Substitutions in a minibinder against ATP synthase subunit delta

To bind a protein, a partner must displace water from its surface and make up for the hydrogen bonds that are lost. The site considered here, on ATP synthase subunit delta from unclassified Flavobacteriales, posed that problem across helices, strands and loops, where nonpolar side chains lay among polar and charged ones.

The target sequence, possibly a single domain of the protein, was: MQNNKVSYRYALALFSLAKEKNLQNSVLIDCEFILSEFNKADELFTIIKNPTINKAIKKNLFTKVFSQNIQPITMDFISLLLKKGRESILPIILENYNSLHNKEKNIIVAELISSKNIENSLVETIKDKLSVLGSVTLKKTLNPQLIGGVVIKIGDLLYDASVKKQIMNVKRTLKL

The starting minibinder, 63 residues long, was: MSRERKSKILKAVLEIIEPLVDQQGAEIFLGFDQLKEEVLEVDNEEIAELYERVKRKIEKYEQ

Modelled complex:
């Protein structure tokens, strides 16, 4: 993460340009698409991280994989990163773009992590309660390692109400 | 983050935990204790009363 300031500056530049052209949501969709392709294919990560691979080869690959599914502004941005030798941090830049977009729209990303499936009626109650905070995207995740209970993540805030946490605190209280 | 924003988030979290206690019983715990410090920080009577209500519900399940 040594390039955090650089990745943020590139993300802000892309975000500002997208806003100027009224393409903020279209570019967000492109970011999500590109990130999903990196998650599907480990070789894309290997290729962008390898400094011995020719930039023209990297550009041809990105064009083949992405260009038919993303906006020209997004593809031009990728080409700029290649020219500047910053393609290795492309995934981090796109994650920063998504964060800037969510912050601009007051979109709150909430995650409900549970050891057991949560009834749909309760999930809808949770969504309703969270809606007072703004536009909320709720993600459900099942994690049996919690043993029981739930963990609630709202943006950067974490609220751990799991059996695993309760057990750890009892051990601490008993000085074990 | 502003005090008003913290209060809104904290209120929403307490309102989510309460029905989760009904479904999951006393197994929901100890992250709740961490909320006491946040409840005191926002210094809001409505939120303090909500915190104590949820606490009593959790304690009732533990008996």
């Amino acid at each position: 993460m040594q390039n955090n300031k650089v990745s943020y500056r590139y993300a802000l530049a892309l975000f500002s340009l997208a806003k100027e052209k009224n393409l903020q949501n279209s570019v967000l969709i492109d970011c999500e698409f590109i990130l999903s392709e990196f998650n599907k294919a480990d070789e894309l990560f290997t290729i962008i991280k390898n400094p011995t691979i020719n930039k023209a080869i990297k550009k041809n690959l990105f064009t083949k994989v992405f260009s038919q599914n993303i906006q020209p502004i997004t593809m031009d941005f990728i080409s700029l990163l290649l020219k500047k030798g910053r393609e290795s941090i492309l995934p981090i830049i796109l994650e920063n773009y998504n964060s800037l977009h969510n912050k601009e729209k007051n979109i709150i990303v909430a995650e409900l992590i549970s050891s057991k499936n949560i009834e749909n009626s309760l999930v809808e109650t949770i969504k309703d309660k969270l809606s007072v905070l703004g536009s909320v995207t709720l993600k459900k995740t099942l994690n049996p390692q919690l043993i029981g209970g739930v963990v609630i993540k709202i943006g950067d805030l974490l609220y751990d109400a799991s059996v695993k946490k309760q057990i750890m605190n009892v051990k601490r209280t008993l000085k074990l | 983050m502003s005090r008003e924003r913290k209060s809104k988030i904290l209120k929403a979290v307490l309102e989510i935990i309460e029905p989760l206690v009904d479904q999951q019983g006393a197994e929901i715990f100890l992250g709740f204790d961490q909320l006491k410090e946040e409840v005191l920080e926002v210094d809001n009577e409505e939120i303090a009363e909500l915190y104590e209500r949820v606490k009593r519900k959790i304690e009732k399940y533990e008996q």

Every structure and outcome below reflects a model's prediction of the interface, and none was measured in a laboratory. Each variant was compared with the parent sequence, meaning the best design up to that point. Residues numbered above 100 belong to the target and the rest to the binder. The starting design had no reliably predicted binding position.

Variant 1. F29→M exchanged an aromatic ring in the binder's second helix for a flexible nonpolar chain. With the parent unplaced, F29 had no known partner. With this substitution, the binder was predicted to bind much as before, and the parent was kept. M29 rested against target V150, but that contact brought no evident advantage.

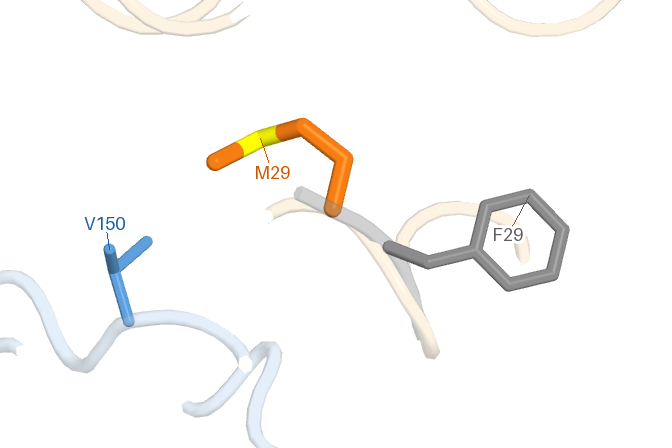
F29→M near target V150, with the old side chain gray, the new one orange and target residues blue. Only one of the repeated predictions is pictured each time, with dashes for its possible hydrogen bonds; only those that persist from model to model count as bonds in the text.

Variant 2. I16→K in the first helix and L35→Q in the second replaced two nonpolar residues, neither with established contacts. Our calculations indicated that the pair disfavored complex formation, and it was dropped. The variant also lacked a dependable placement, so contacts could not explain the result, although losing nonpolar surface was a plausible cause.

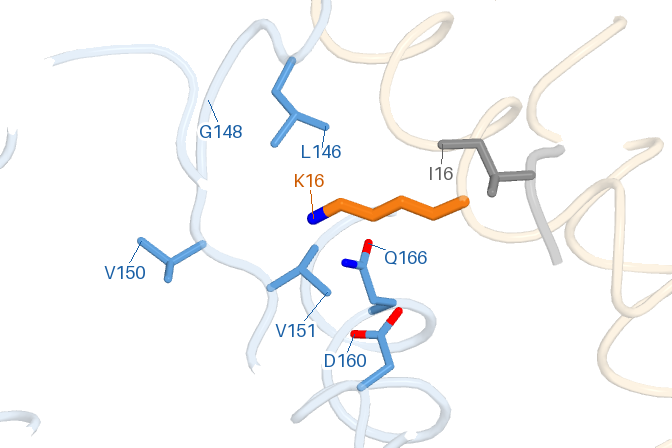
I16→K, with target L146, G148, V150, V151, D160 and Q166.

Variant 3. R5→F and I16→N both fell in the first helix, where no partners could yet be assigned. In the model they seemed to hurt binding and were discarded. The position of the binder remained uncertain. Both polar replacements of I16 had now fared worse, but each had come with a second substitution.

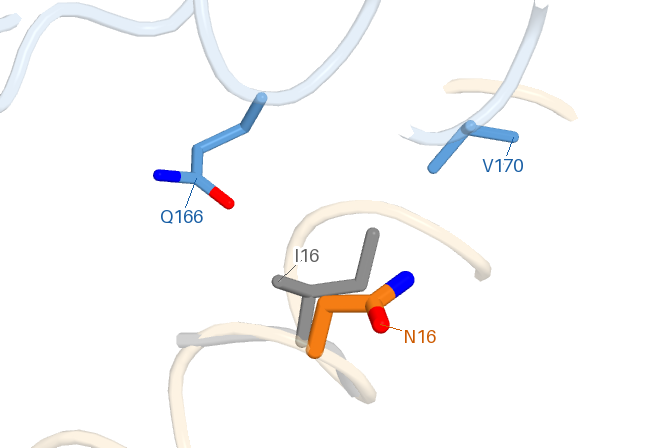
I16→N, with target Q166 and V170.

Variant 4. Q23→K added a charge to the first helix and L30→Y an aromatic ring to the second, again at positions without known contacts. The resulting binder was expected to bind less avidly, so the parent stayed. No trustworthy complex emerged to show why.

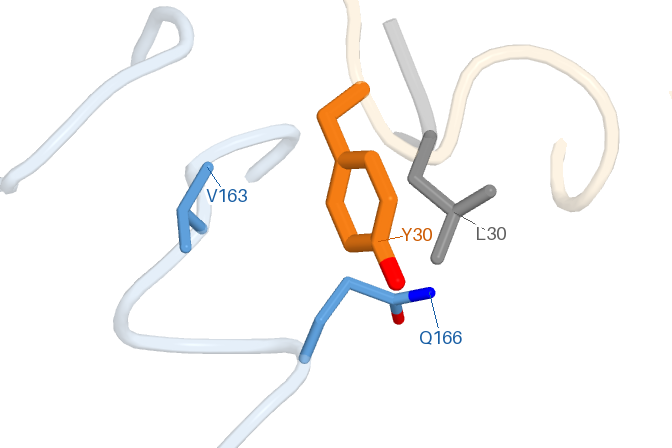
L30→Y, with target V163 and Q166.

Variant 5. A12→Q and L30→H put a more polar side chain on each helix, replacing residues whose partners were unknown. The calculations indicated that this disfavored association, and the pair was set aside. The binder still could not be placed, leaving the cause open.

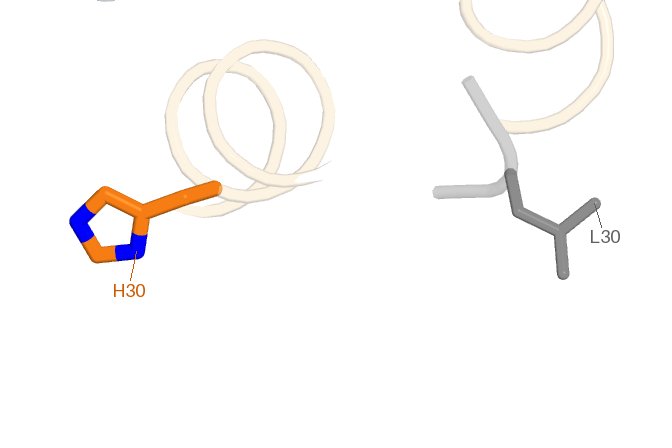
L30→H, with no target residue close enough to be drawn.

Variant 6. A12→V added two methyl groups to a first-helix residue with no assigned contacts. It seemed to help predicted binding greatly, and this variant became the parent sequence. The binder now had a defined position, with V12 nestled against K129, L130 and L133 on a target helix. Valine probably filled space that alanine could not reach, covering the two leucines and the hydrocarbon part of the lysine.

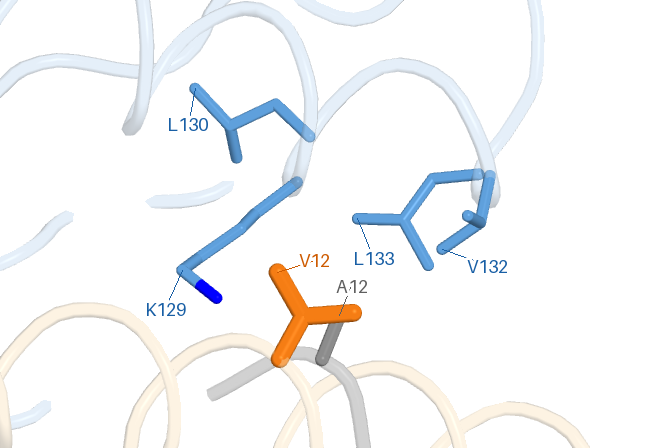
A12→V, with target K129, L130, V132 and L133.

Variant 7. R5→M and Q24→K replaced first-helix residues that hydrogen-bonded to the target backbone, R5 at L133 and Q24 at N117. The binder was predicted to bind far less avidly, and neither substitution was kept. Neither new side chain held a lasting contact, and F29 left target G149, although L30 reached V163. Losing hydrogen bonds at both ends of the helix may have loosened it, but the two effects could not be separated.

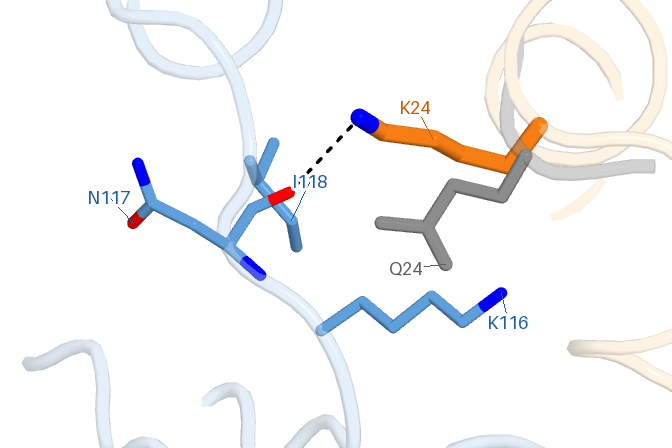
Q24→K, with target K116, N117 and I118.

Variant 8. L30→P changed a second-helix residue that made no consistent contact with the target. Our calculations indicated that it strongly disfavored complex formation, so the parent was retained. The binder could no longer be placed reliably. Proline restricts the backbone and lacks an amide hydrogen, so in this parent it may have disturbed the positioning of neighboring residues.

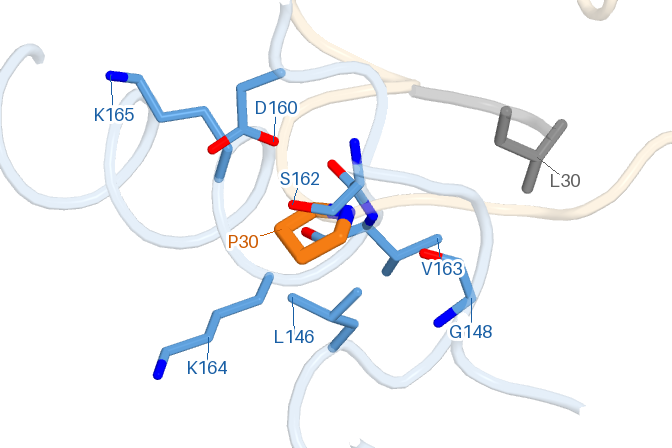
L30→P, laid onto the earlier design's position, with target L146, G148, D160 and S162 through K165.

Variant 9. R5→F replaced the arginine bonded to the backbone of target L133, while L35→V shortened a side chain lying against target Y159 and A161. The pair seemed to hurt modelled binding and was dropped. F5 only grazed I108 and L133, and V35 only grazed Y159. Elsewhere E27 gained a salt bridge to K116, while I17 lost V150 and F29 lost G149. Valine may have been too short to cover the target strand, though F5 could also have contributed.

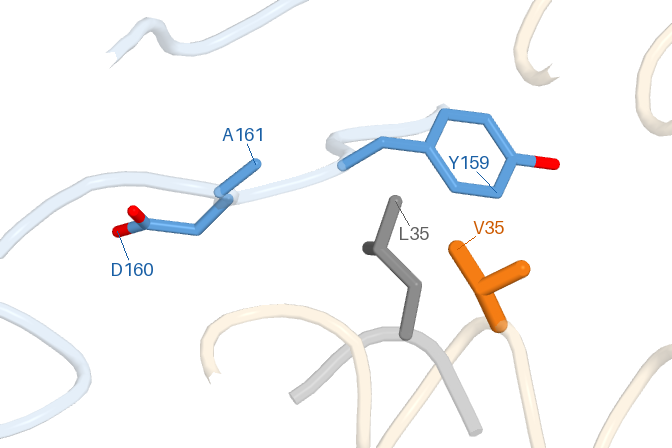
L35→V, with target Y159, D160 and A161.

Variant 10. K8→R and Q34→N each kept the side chain's chemical character. K8 had hydrogen-bonded to the backbone of target V132 and touched L133, while Q34 had lain against K165 and Q166 and hydrogen-bonded to N169. With both substitutions, the binder was expected to bind more avidly, and this became the parent sequence. R8 kept only the V132 bond. N34 stayed against K165 and Q166 but traded N169 for hydrogen bonds to the backbone of D160 and S162. The shorter amide may have matched that strand better, although neither substitution was tested alone. R5 also lost its bond to L133, suggesting that this bond was dispensable here.

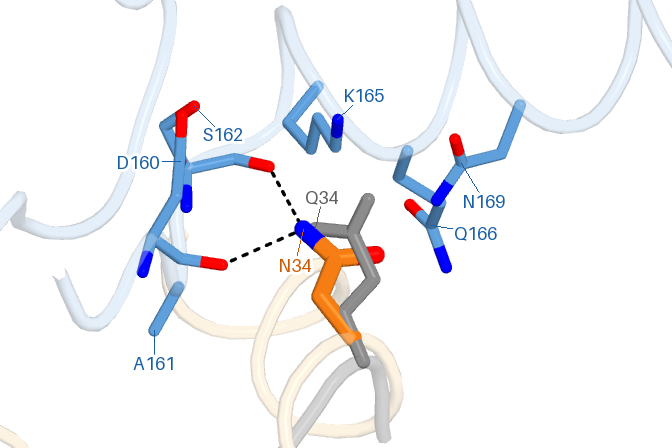
Q34→N, with target D160, A161, S162, K165, Q166 and N169.

Variant 11. V12→A restored the original alanine where valine had touched target K129, L130 and L133. The calculations indicated that this strongly disfavored the complex, and V12 was retained. The binder lost its defined position despite carrying R8 and N34. Having now been tested alone in both directions, valine appeared to be an anchor for the interface.

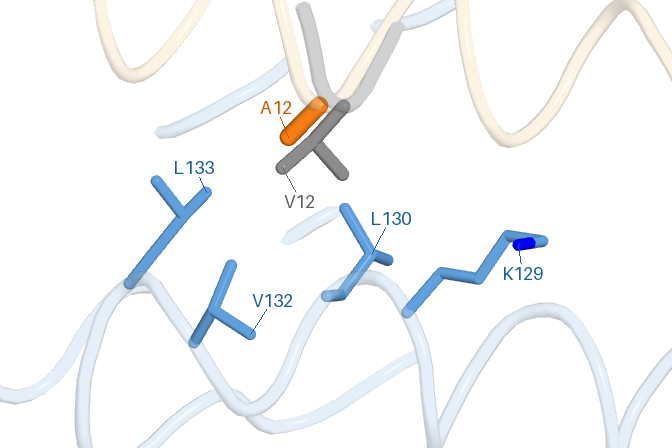
V12→A, with target K129, L130, V132 and L133.

Variant 12. M1→P altered the binder's N-terminal residue, which touched target L157, and E38→Q neutralized a second-helix residue lying against Y159. Together they seemed to help predicted binding, and both entered the parent sequence. P1 and Q38 kept those contacts, Q38 added a hydrogen bond to the backbone of L158, and K6 reached L157. Unlike glutamate, glutamine can donate a side-chain hydrogen bond, which may have suited this strand, but P1 could have shared the credit.

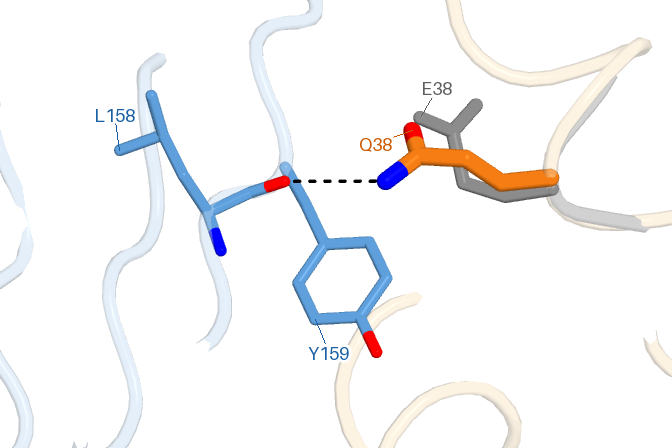
E38→Q, with target L158 and Y159.

Variant 13. K6→R exchanged one long, positive side chain for another where the first helix met target L157. The binder was expected to bind about as before, so K6 stayed. R6 touched the same leucine, probably because either hydrocarbon stem could serve.

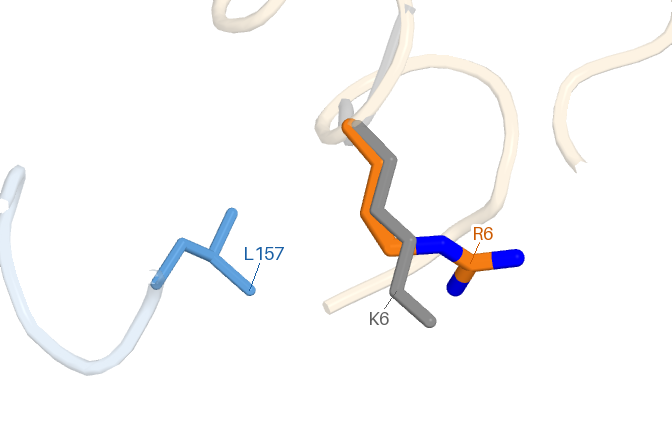
K6→R, with target L157.

Variant 14. N34→R and L35→M changed neighbors in the second helix. N34 had bonded to the backbone of target D160 and S162 and touched K165 and Q166, while L35 had covered Y159 and A161. Our calculations indicated that the pair strongly disfavored complex formation, and it was discarded. R34 formed a salt bridge with D160 and hydrogen bonds to S162 but left K165 and Q166, and M35 kept only Y159. The I17 contact with V150 disappeared, as did the hydrogen bonds from Q24 to N117 and from L30 to Q166, although Q23 picked up N117. The longer side chains may have shifted the binder, costing more than the salt bridge returned.

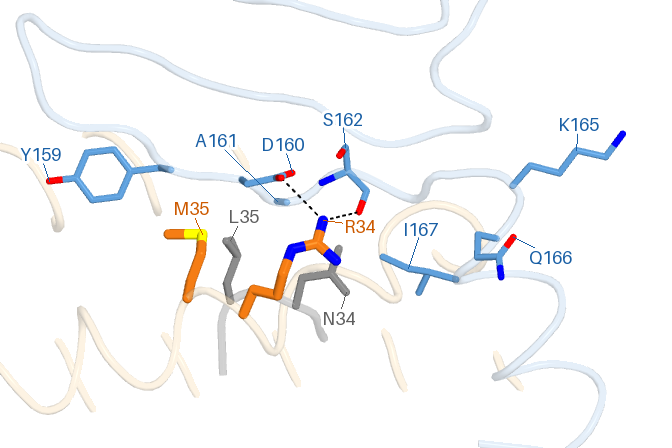
N34→R and L35→M, with target Y159 through S162 and K165 through I167.

Variant 15. I17→F enlarged a first-helix residue resting on target V150 and I152, and L30→P changed one whose backbone hydrogen-bonded to Q166. The pair seemed to hurt modelled binding, and the parent was kept. F17 additionally reached A161, while P30 retained the Q166 bond and touched V163, so proline did not always prevent docking. However, L20 lost I118 and V150, and P19 moved from L122 toward T125 and K129. The larger ring may have displaced the first helix, though proline had already fared badly alone.

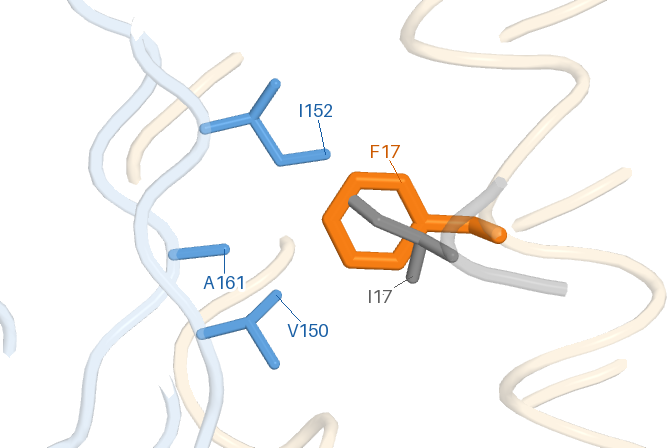
I17→F, with target V150, I152 and A161.

Variant 16. L10→F enlarged a first-helix residue touching target Y159, and F29→V shrank one covering G149 and V150. The binder was predicted to bind less avidly, and neither substitution was adopted. F10 still met Y159, but V29 merely brushed G149, V150 and A161. I17 and L20 also lost V150, amid other shifts along the first helix. Valine may have been too small for a position where the longer methionine had earlier been neutral, although an effect of F10 could not be excluded.

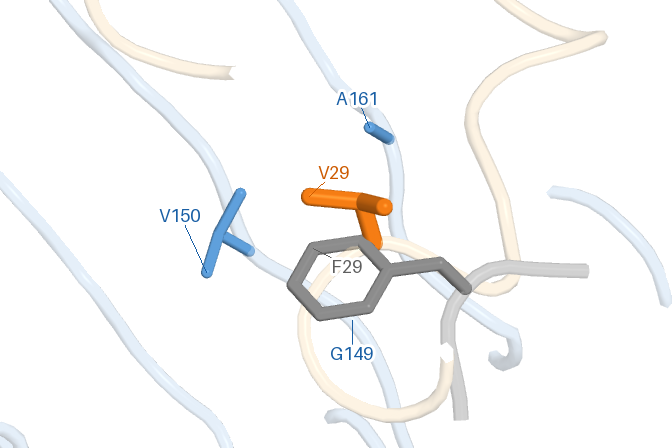
F29→V, with target G149, V150 and A161.

The best design overall was variant 12, carrying M1→P, K8→R, A12→V, Q34→N and E38→Q. Its interface was confidently modelled, and it was predicted to bind far better than the starting design.

Its sequence was: PSRERKSRILKVVLEIIEPLVDQQGAEIFLGFDNLKEQVLEVDNEEIAELYERVKRKIEKYEQ

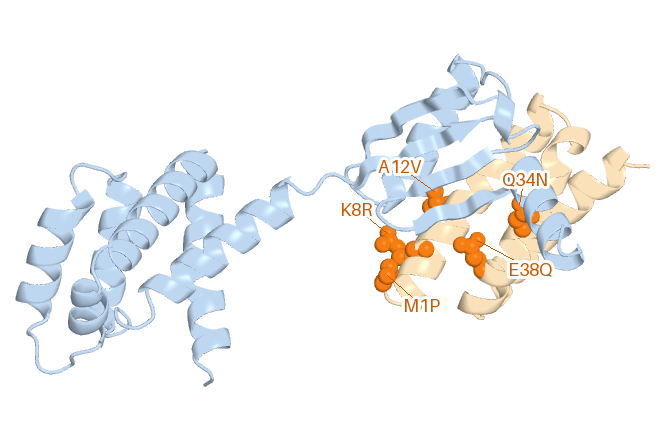
The final complex, with the target pale blue, the binder pale orange and side chains differing from the start as orange spheres.

The predictions favored a binder with a nonpolar face along its first helix. The clearest requirement was valine rather than alanine at position 12, against target L130 and L133. Around it, I9, V13, I16, I17 and L20 covered a patch that included target I118, L122, I126, V150, I152 and I154. On the second helix, the favored design kept a large nonpolar residue at 29, over G149 and V150, and leucine at 35, over Y159 and A161.

Around this core, the predictions favored side chains that hydrogen-bonded to the target backbone: R8 to V132, Q24 to K116 and N117, N34 to D160 and S162, and Q38 to L158. Position 6 accepted either lysine or arginine. Alanine at 12 and proline at 30 were the clearest things to avoid. Polar residues at 16, lysine at 24, arginine at 34, valine at 29, valine or methionine at 35, and phenylalanine at 5, 10 or 17 also appeared in disfavored variants, but only in paired substitutions, so those warnings were less certain.